# Shaping a minibinder against nucleoredoxin like 2

The chosen site on nucleoredoxin like 2 poses a problem of mixed chemistry. Its strands offer backbone groups that need hydrogen-bond partners, while its helices set aromatic and aliphatic side chains close to acidic ones. A binder must cover the apolar surface without stranding polar groups away from water. All structures here are computed, and each effect reflects a model's assessment of the interface, not a measurement.

Target sequence: MVDLFSGRILVNLEGGFVDPEQALENKIVGLYFSAAWCSLCRDFTPTLCDFYSELVDVATHPAPFQIVFISSDRSRDEMTSFMYKMHPGWLALPFHDPLKQ

Starting binder, 92 residues: PPRYRVEVLVLIRDGRGRVRLRRETLEAEDSDEAYRRAREVVDEVERYADENGGALANKLIIIELDERDLDFEERIFRISKRFTDRQLRRLQ

Co-folded model of the target and the binder:
Amino acid sequence: MVDLFSGRILVNLEGGFVDPEQALENKIVGLYFSAAWCSLCRDFTPTLCDFYSELVDVATHPAPFQIVFISSDRSRDEMTSFMYKMHPGWLALPFHDPLKQ
Amino acid sequence: PPRYRVEVLVLIRDGRGRVRLRRETLEAEDSDEAYRRAREVVDEVERYADENGGALANKLIIIELDERDLDFEERIFRISKRFTDRQLRRLQ
């Protein structure tokens, strides 16, 4: 999965840049296509957070699992606001990344 | 052996307002193929939803890097399915 993000950057909740090679190496990667304008997305996000937390935060043997949020929000502010409602350990493609196409 | 096992989960809201889950499993030799084939599944579901008055809500593509640890990956998949099924019932 790291190959998919070669030459790109990821962003964390604080807006910091994260190297996908280091962050995703040897991990199962979930690509979460979502957006704050979508009510079903807003309703499903807590379920995904619970799922992630059960595997990564709570489990005796934490799974090597990471979520990358791929936003279809209409503005960077909407994307950022929605990310605050997600698990704080998740990463995202930058707002303008062409891979979203 | 394939390098990637890909689970594609797509939630849609159909023309009657019901939430439905489409789930596909596929295998791929490299990450570009994995992403491309996963996007094809998503695009097909989007066309189905559009043709039936529905709207695509969100997509979750889980891509596994190492096929050889199937027992660990099956546990993750079962837990994922259980949580998704429970939440899907709640969203109806």

In the starting model, the binder's third strand pairs with the target's backbone at Val29, Leu31 and Phe33. Its first helix meets target Leu4 and Phe33, and its second lies along target Thr47, Phe51 and Glu54. Each design adds mutations to the best binder so far, the incumbent, and is compared with it. Mutations always refer to the binder, and target residues are identified as such.

## Tyr4Trp/Ser31Ala/Leu65Ile

Tyr4Trp/Ser31Ala/Leu65Ile is predicted to bind far worse and is discarded. Tyr4, on the first strand, and Ser31, on the first helix, originally hydrogen-bond to the backbone of target Met1 and Leu4, respectively. Trp4 only grazes Met1, and Ala31 touches it but has no hydroxyl to offer. On the third strand, Ile65 trades Met1 for a faint contact with target Ile28. The hold on the target's N-terminus seems to loosen, though no single mutation can be blamed.

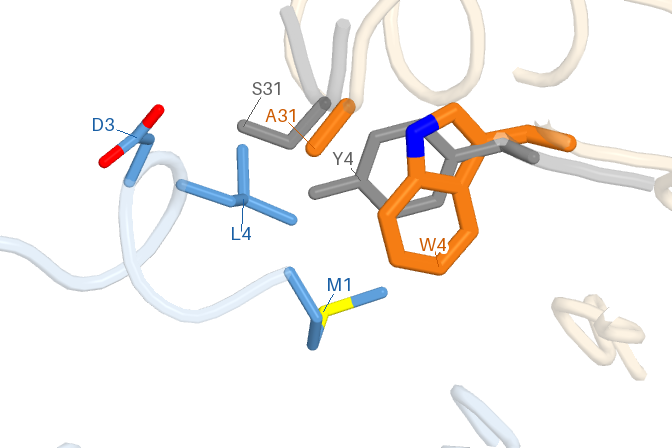
Ser31Ala and Tyr4Trp near target Met1, Asp3 and Leu4, with old side chains in gray, new ones in orange and target residues in blue. In every panel, a dashed line is a polar contact in that particular model; a bond that most other predictions lack is treated as absent in the text.

## Ser31Arg/Leu60Met

With Ser31Arg/Leu60Met, computed binding goes down sharply, so the incumbent stays. Arg31 rests against target Met1 and gives up serine's hydrogen bond to target Leu4. On the third strand, Met60 keeps leucine's contact with target Leu48 but loses target Tyr32. Arginine may be too long for its place, and flexible methionine may fit less snugly than branched leucine.

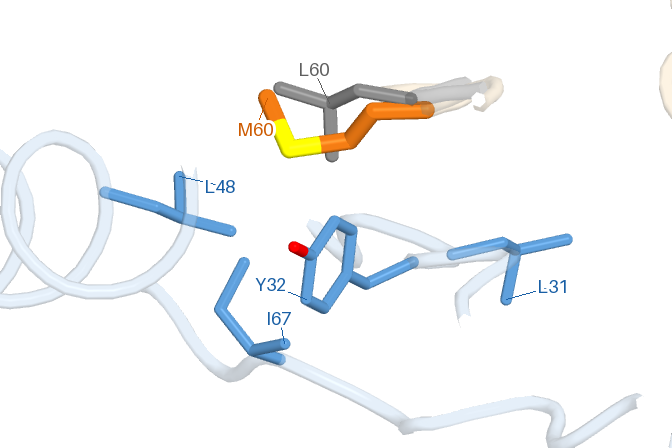
Leu60Met with target Leu31, Tyr32, Leu48 and Ile67.

## Lys59Arg/Gln87Glu

Lys59Arg/Gln87Glu leaves predicted binding about level and is not retained. Like lysine, Arg59 lies against target Phe33 and pairs with its backbone. On the second helix, Glu87 preserves glutamine's hydrogen bond to target Thr47. Ser31 loses its bond to target Leu4 here too, which suggests that this bond alone does not account for the earlier setbacks.

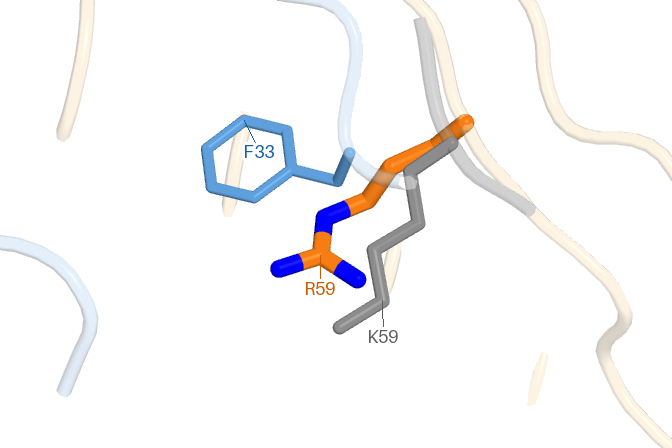
Lys59Arg beside target Phe33.

## Ser31Asn/Leu91Asn

Ser31Asn/Leu91Asn is much less likely to bind, by the model, and is dropped. Asn31 hydrogen-bonds to the backbone of target Met1 instead of Leu4. Near the binder's C-terminus, Asn91 loses leucine's marginal contact with target Leu40. Alanine, arginine and asparagine at position 31 all shift toward Met1, so serine's small, polar side chain may fit particularly well, although each replacement comes with other mutations.

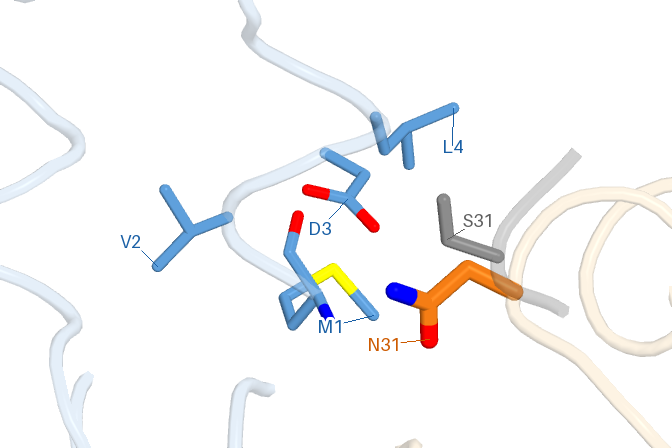
Ser31Asn with target Met1, Val2, Asp3 and Leu4.

## Val10Met/Lys59Arg

Val10Met/Lys59Arg comes out ahead in the prediction and becomes the incumbent. Position 10, on the first strand, has no persistent target contact before or after, and Arg59 again reproduces lysine's interactions with target Phe33. Elsewhere, binder Leu21 gains target Phe44, while binder Tyr35 loses target Leu99. These contacts do not explain the improvement; an indirect effect of Met10 on the binder's fold is one possibility.

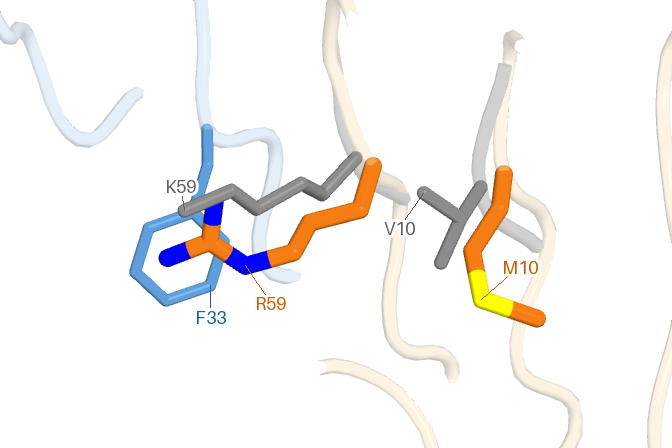
Lys59Arg and Val10Met, with target Phe33.

## Ala57Pro/Phe83Tyr

The predicted effect of Ala57Pro/Phe83Tyr is strongly negative, and neither mutation is kept. Pro57 loses alanine's contact with target Leu40. On the second helix, Phe83 touches target Phe44 and Thr47 in the incumbent, whereas Tyr83 spans target Thr47, Asp50, Phe51 and Glu54, hydrogen-bonding to the last. Proline is the more plausible culprit, since it restricts the backbone and removes an amide hydrogen in the strand that pairs with the target.

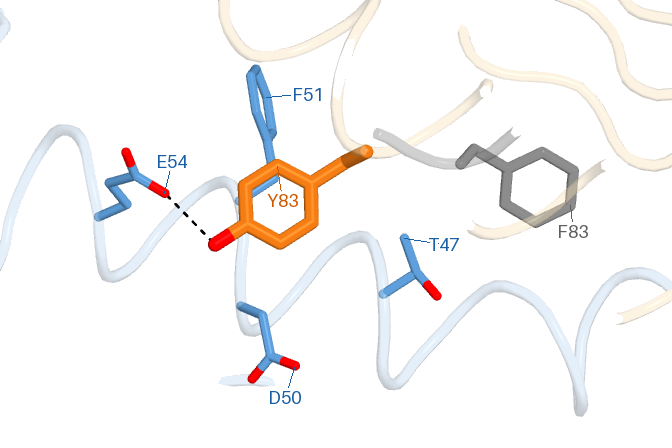
Phe83Tyr with target Thr47, Asp50, Phe51 and Glu54, the old binder superimposed on the new pose.

## Leu65Arg/Gln87Ala

Leu65Arg/Gln87Ala is predicted to bind better, and both mutations are carried forward. Leu65 has no lasting target contact in the incumbent, but the longer Arg65 reaches target Met1. Ala87 gives up glutamine's fleeting contact with target Asp43. The binder also shifts: its Tyr4 engages target Val2 and Asp3, while contacts with target Leu40 and Cys41 are lost. The benefit may come from this reseating toward the N-terminus.

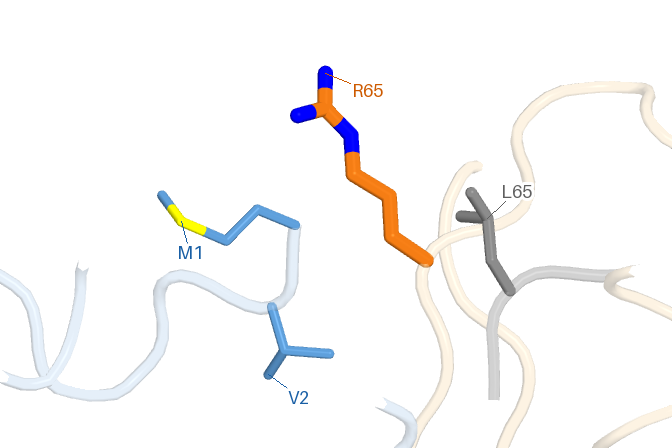
Leu65Arg near target Met1 and Val2.

## Arg65Asn/Arg86Met

Computed binding goes down with Arg65Asn/Arg86Met, which is set aside. The short Asn65 no longer reaches target Met1. On the second helix, Arg86 forms salt bridges with target Asp50 and Glu54; neutral Met86 cannot, and settles against target Thr47 and Phe51. Binder Arg90 picks up target Asp50, but apparently does not make up for the combined losses.

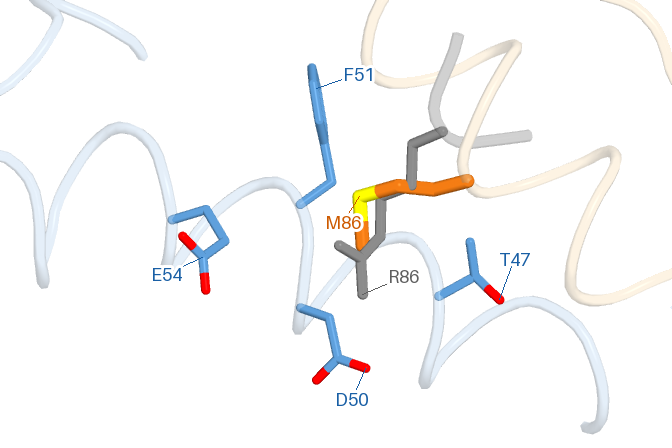
Arg86Met with target Thr47, Asp50, Phe51 and Glu54.

## Tyr35Ile/Arg65Leu

Tyr35Ile/Arg65Leu comes out behind in the prediction and is not adopted. From the first helix, Tyr35 contacts target Leu4, Leu31, Phe33 and Leu99, with a hydrogen bond to the Leu99 backbone. Ile35 retains only Leu4. Leu65 touches target Val2 in place of Met1, and the binder's position shifts. Isoleucine probably underfills the space that the aromatic ring occupies, although undoing Arg65 may also contribute.

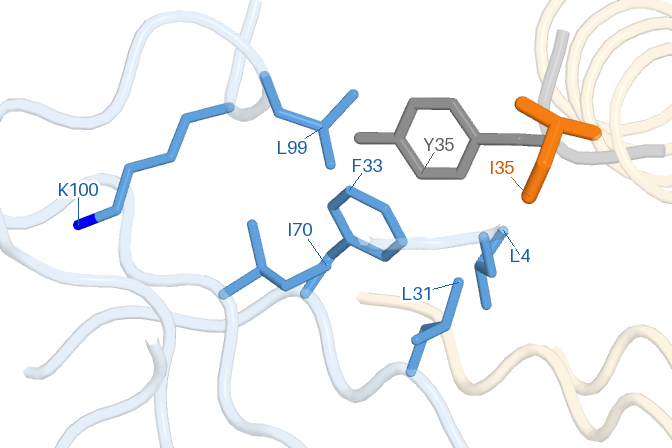
Tyr35Ile among target Leu4, Leu31, Phe33, Ile70, Leu99 and Lys100.

## Ala49Leu/Asn58Met

Ala49Leu/Asn58Met is about as likely to bind as the incumbent, by the model, and is passed over. Position 49, on the first helix, stays clear of the target. On the third strand, Met58 extends asparagine's contact with target Phe44 to target Tyr32 and Cys41. Binder Tyr4 and Arg39 meanwhile lose hydrogen bonds to the target, perhaps offsetting the extra apolar contact.

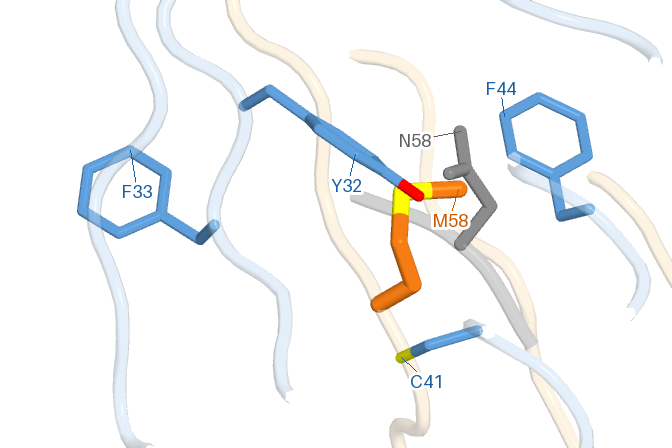
Asn58Met with target Tyr32, Phe33, Cys41 and Phe44.

## Leu60Trp/Glu67Ser

Leu60Trp/Glu67Ser is predicted to bind much worse and is rejected. Leu60 sits against target Gly30 and Tyr32, whereas Trp60 leaves both for target Phe44. In the following loop, Ser67 loses glutamate's hydrogen bond to the backbone of target Met1. Neighbouring binder Ile61 also loses side-chain contact with target Leu31, suggesting that the bulky indole disturbs the fit between the strands.

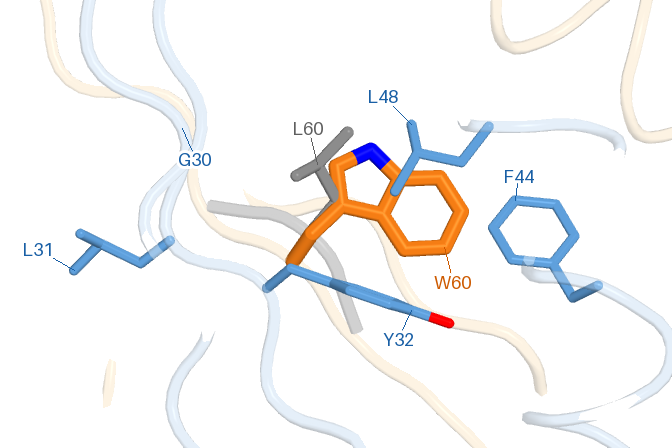
Leu60Trp with target Gly30, Leu31, Tyr32, Phe44 and Leu48.

## Asp32Leu/Ser80Phe/Phe83Tyr

For Asp32Leu/Ser80Phe/Phe83Tyr the predicted effect is positive, and this design takes over as the incumbent. On the first helix, Asp32 only brushes target Leu4; Leu32 rests against it and target Asp3, removing a negative charge near that acid. On the second helix, Ser80 makes no stable contact, but Phe80 meets target Phe44 and Phe51. Position 83 moves from target Phe44, Leu48 and Phe51 to Asp50, Phe51 and Glu54, with a hydrogen bond to Glu54.

Phe80 thus appears to cover apolar surface that Tyr83 vacates, though the credit belongs to the combination. Tyrosine's tolerance here also strengthens the case against Pro57.

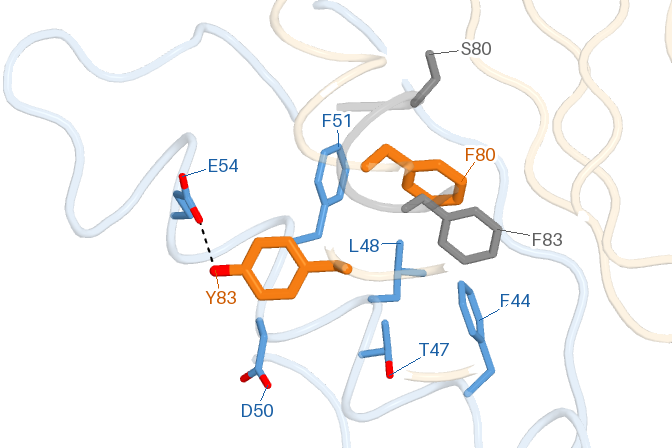
Phe83Tyr and Ser80Phe with target Phe44, Thr47, Leu48, Asp50, Phe51 and Glu54, the old binder superimposed on the new pose.

## Ala55Thr/Tyr83Phe

Computed binding holds roughly steady with Ala55Thr/Tyr83Phe, so the incumbent remains. Position 55, on the third strand, stays off the target. Phe83 keeps tyrosine's contacts with target Asp50, Phe51 and Glu54 but loses the hydrogen bond. The ring therefore seems to matter more than its hydroxyl.

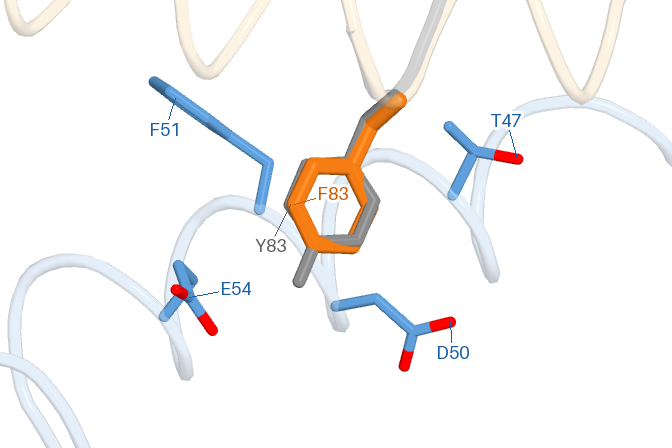
Tyr83Phe with target Thr47, Asp50, Phe51 and Glu54.

## Asp50Arg/Tyr83Phe

Asp50Arg/Tyr83Phe comes out about even in the prediction and is not kept. Binder position 50, on the first helix, has no persistent target contact with either charge. Phe83 again occupies tyrosine's place without bonding to target Glu54. That bond may add little because water can satisfy both partners instead.

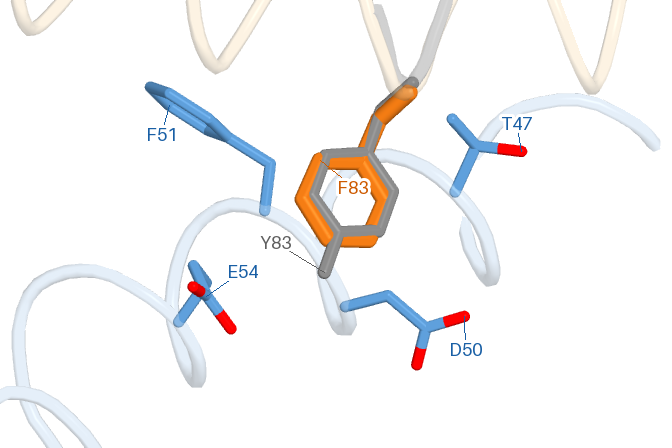
Tyr83Phe beside target Thr47, Asp50, Phe51 and Glu54.

## Asp30Glu/Leu91Ala

The predicted effect of Asp30Glu/Leu91Ala is neutral, and the incumbent stands. Asp30, in a binder loop, lies close to the like-charged target Asp3; Glu30 disengages. Ala91 loses leucine's contact with target Asp43. Binder Tyr4 and Ser31 regain hydrogen bonds to target Asp3, while binder Leu32 loses its contacts. Any relief of repulsion may be balanced by the lost packing.

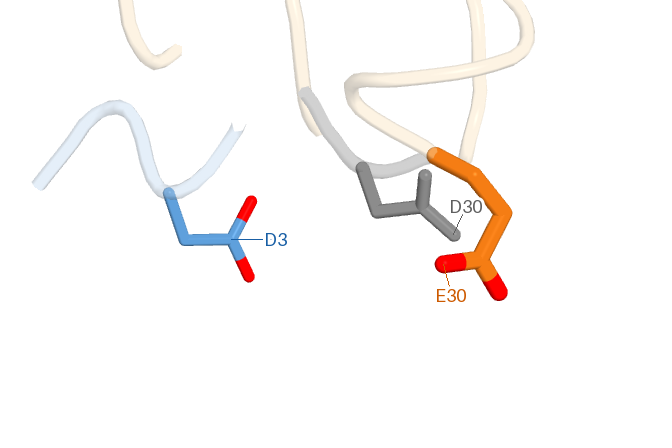
Asp30Glu near target Asp3.

## Leu11Gln/Ile79Gln

Leu11Gln/Ile79Gln is less likely to bind, by the model, and is discarded. On the first strand, Leu11 lies against target Phe44, whereas Gln11 only skims that ring and target Leu40. On the second helix, Gln79 keeps isoleucine's contact with target Phe51. Both mutations bring polar amides to apolar surfaces, which probably costs hydration and returns little.

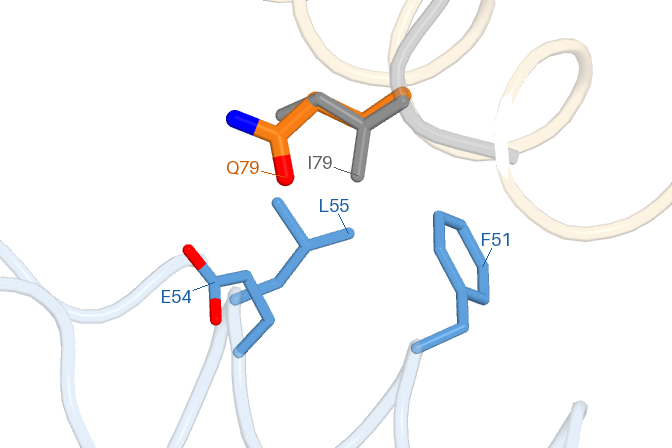
Ile79Gln with target Phe51, Glu54 and Leu55.

## The resulting binder

The best design carries Val10Met/Asp32Leu/Lys59Arg/Leu65Arg/Ser80Phe/Phe83Tyr/Gln87Ala. It is predicted to bind far better than the starting binder, and its modelled interface is confident.

Final sequence: PPRYRVEVLMLIRDGRGRVRLRRETLEAEDSLEAYRRAREVVDEVERYADENGGALANRLIIIERDERDLDFEERIFRIFKRYTDRALRRLQ

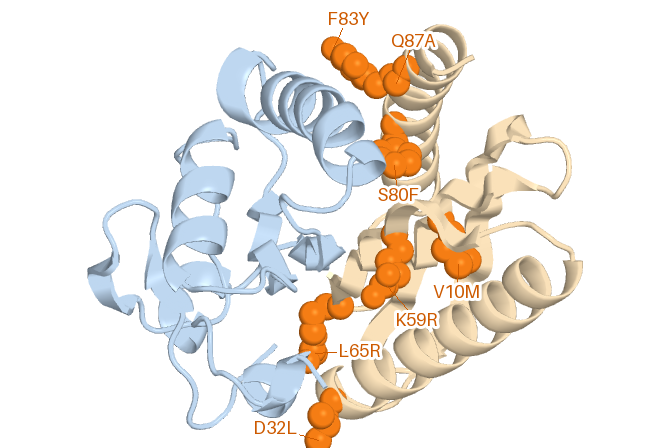
The final complex, with the target in pale blue, the binder in pale orange and side chains that differ from the start as orange spheres.

## What the target asks of a binder

The predictions favor a binder strand paired with the target's backbone through Ile61 and Ile63, with a medium-sized leucine at position 60 against target Gly30 and Tyr32. On the first helix they favor small, polar Ser31 near the target's N-terminus, with Leu32 alongside, and Tyr35 filling the space around target Leu4, Leu31, Phe33 and Leu99. Arginine is favored at 65, although its contact with target Met1 does not persist in the final model.

Target Phe44 and Phe51 appear to want apolar cover from Leu11, Ile79, Phe80 and an aromatic ring at 83, either tyrosine or phenylalanine. The adjacent acids suit arginine, as at binder position 82 in the final model and 86 in an earlier incumbent.

The predictions disfavor designs that put proline in the pairing strand, replace Ser31 or Leu60, shrink Tyr35, neutralize Arg86 or set amides against the target's phenylalanines. Because mutations are always tested in combination, each of these preferences remains an inference.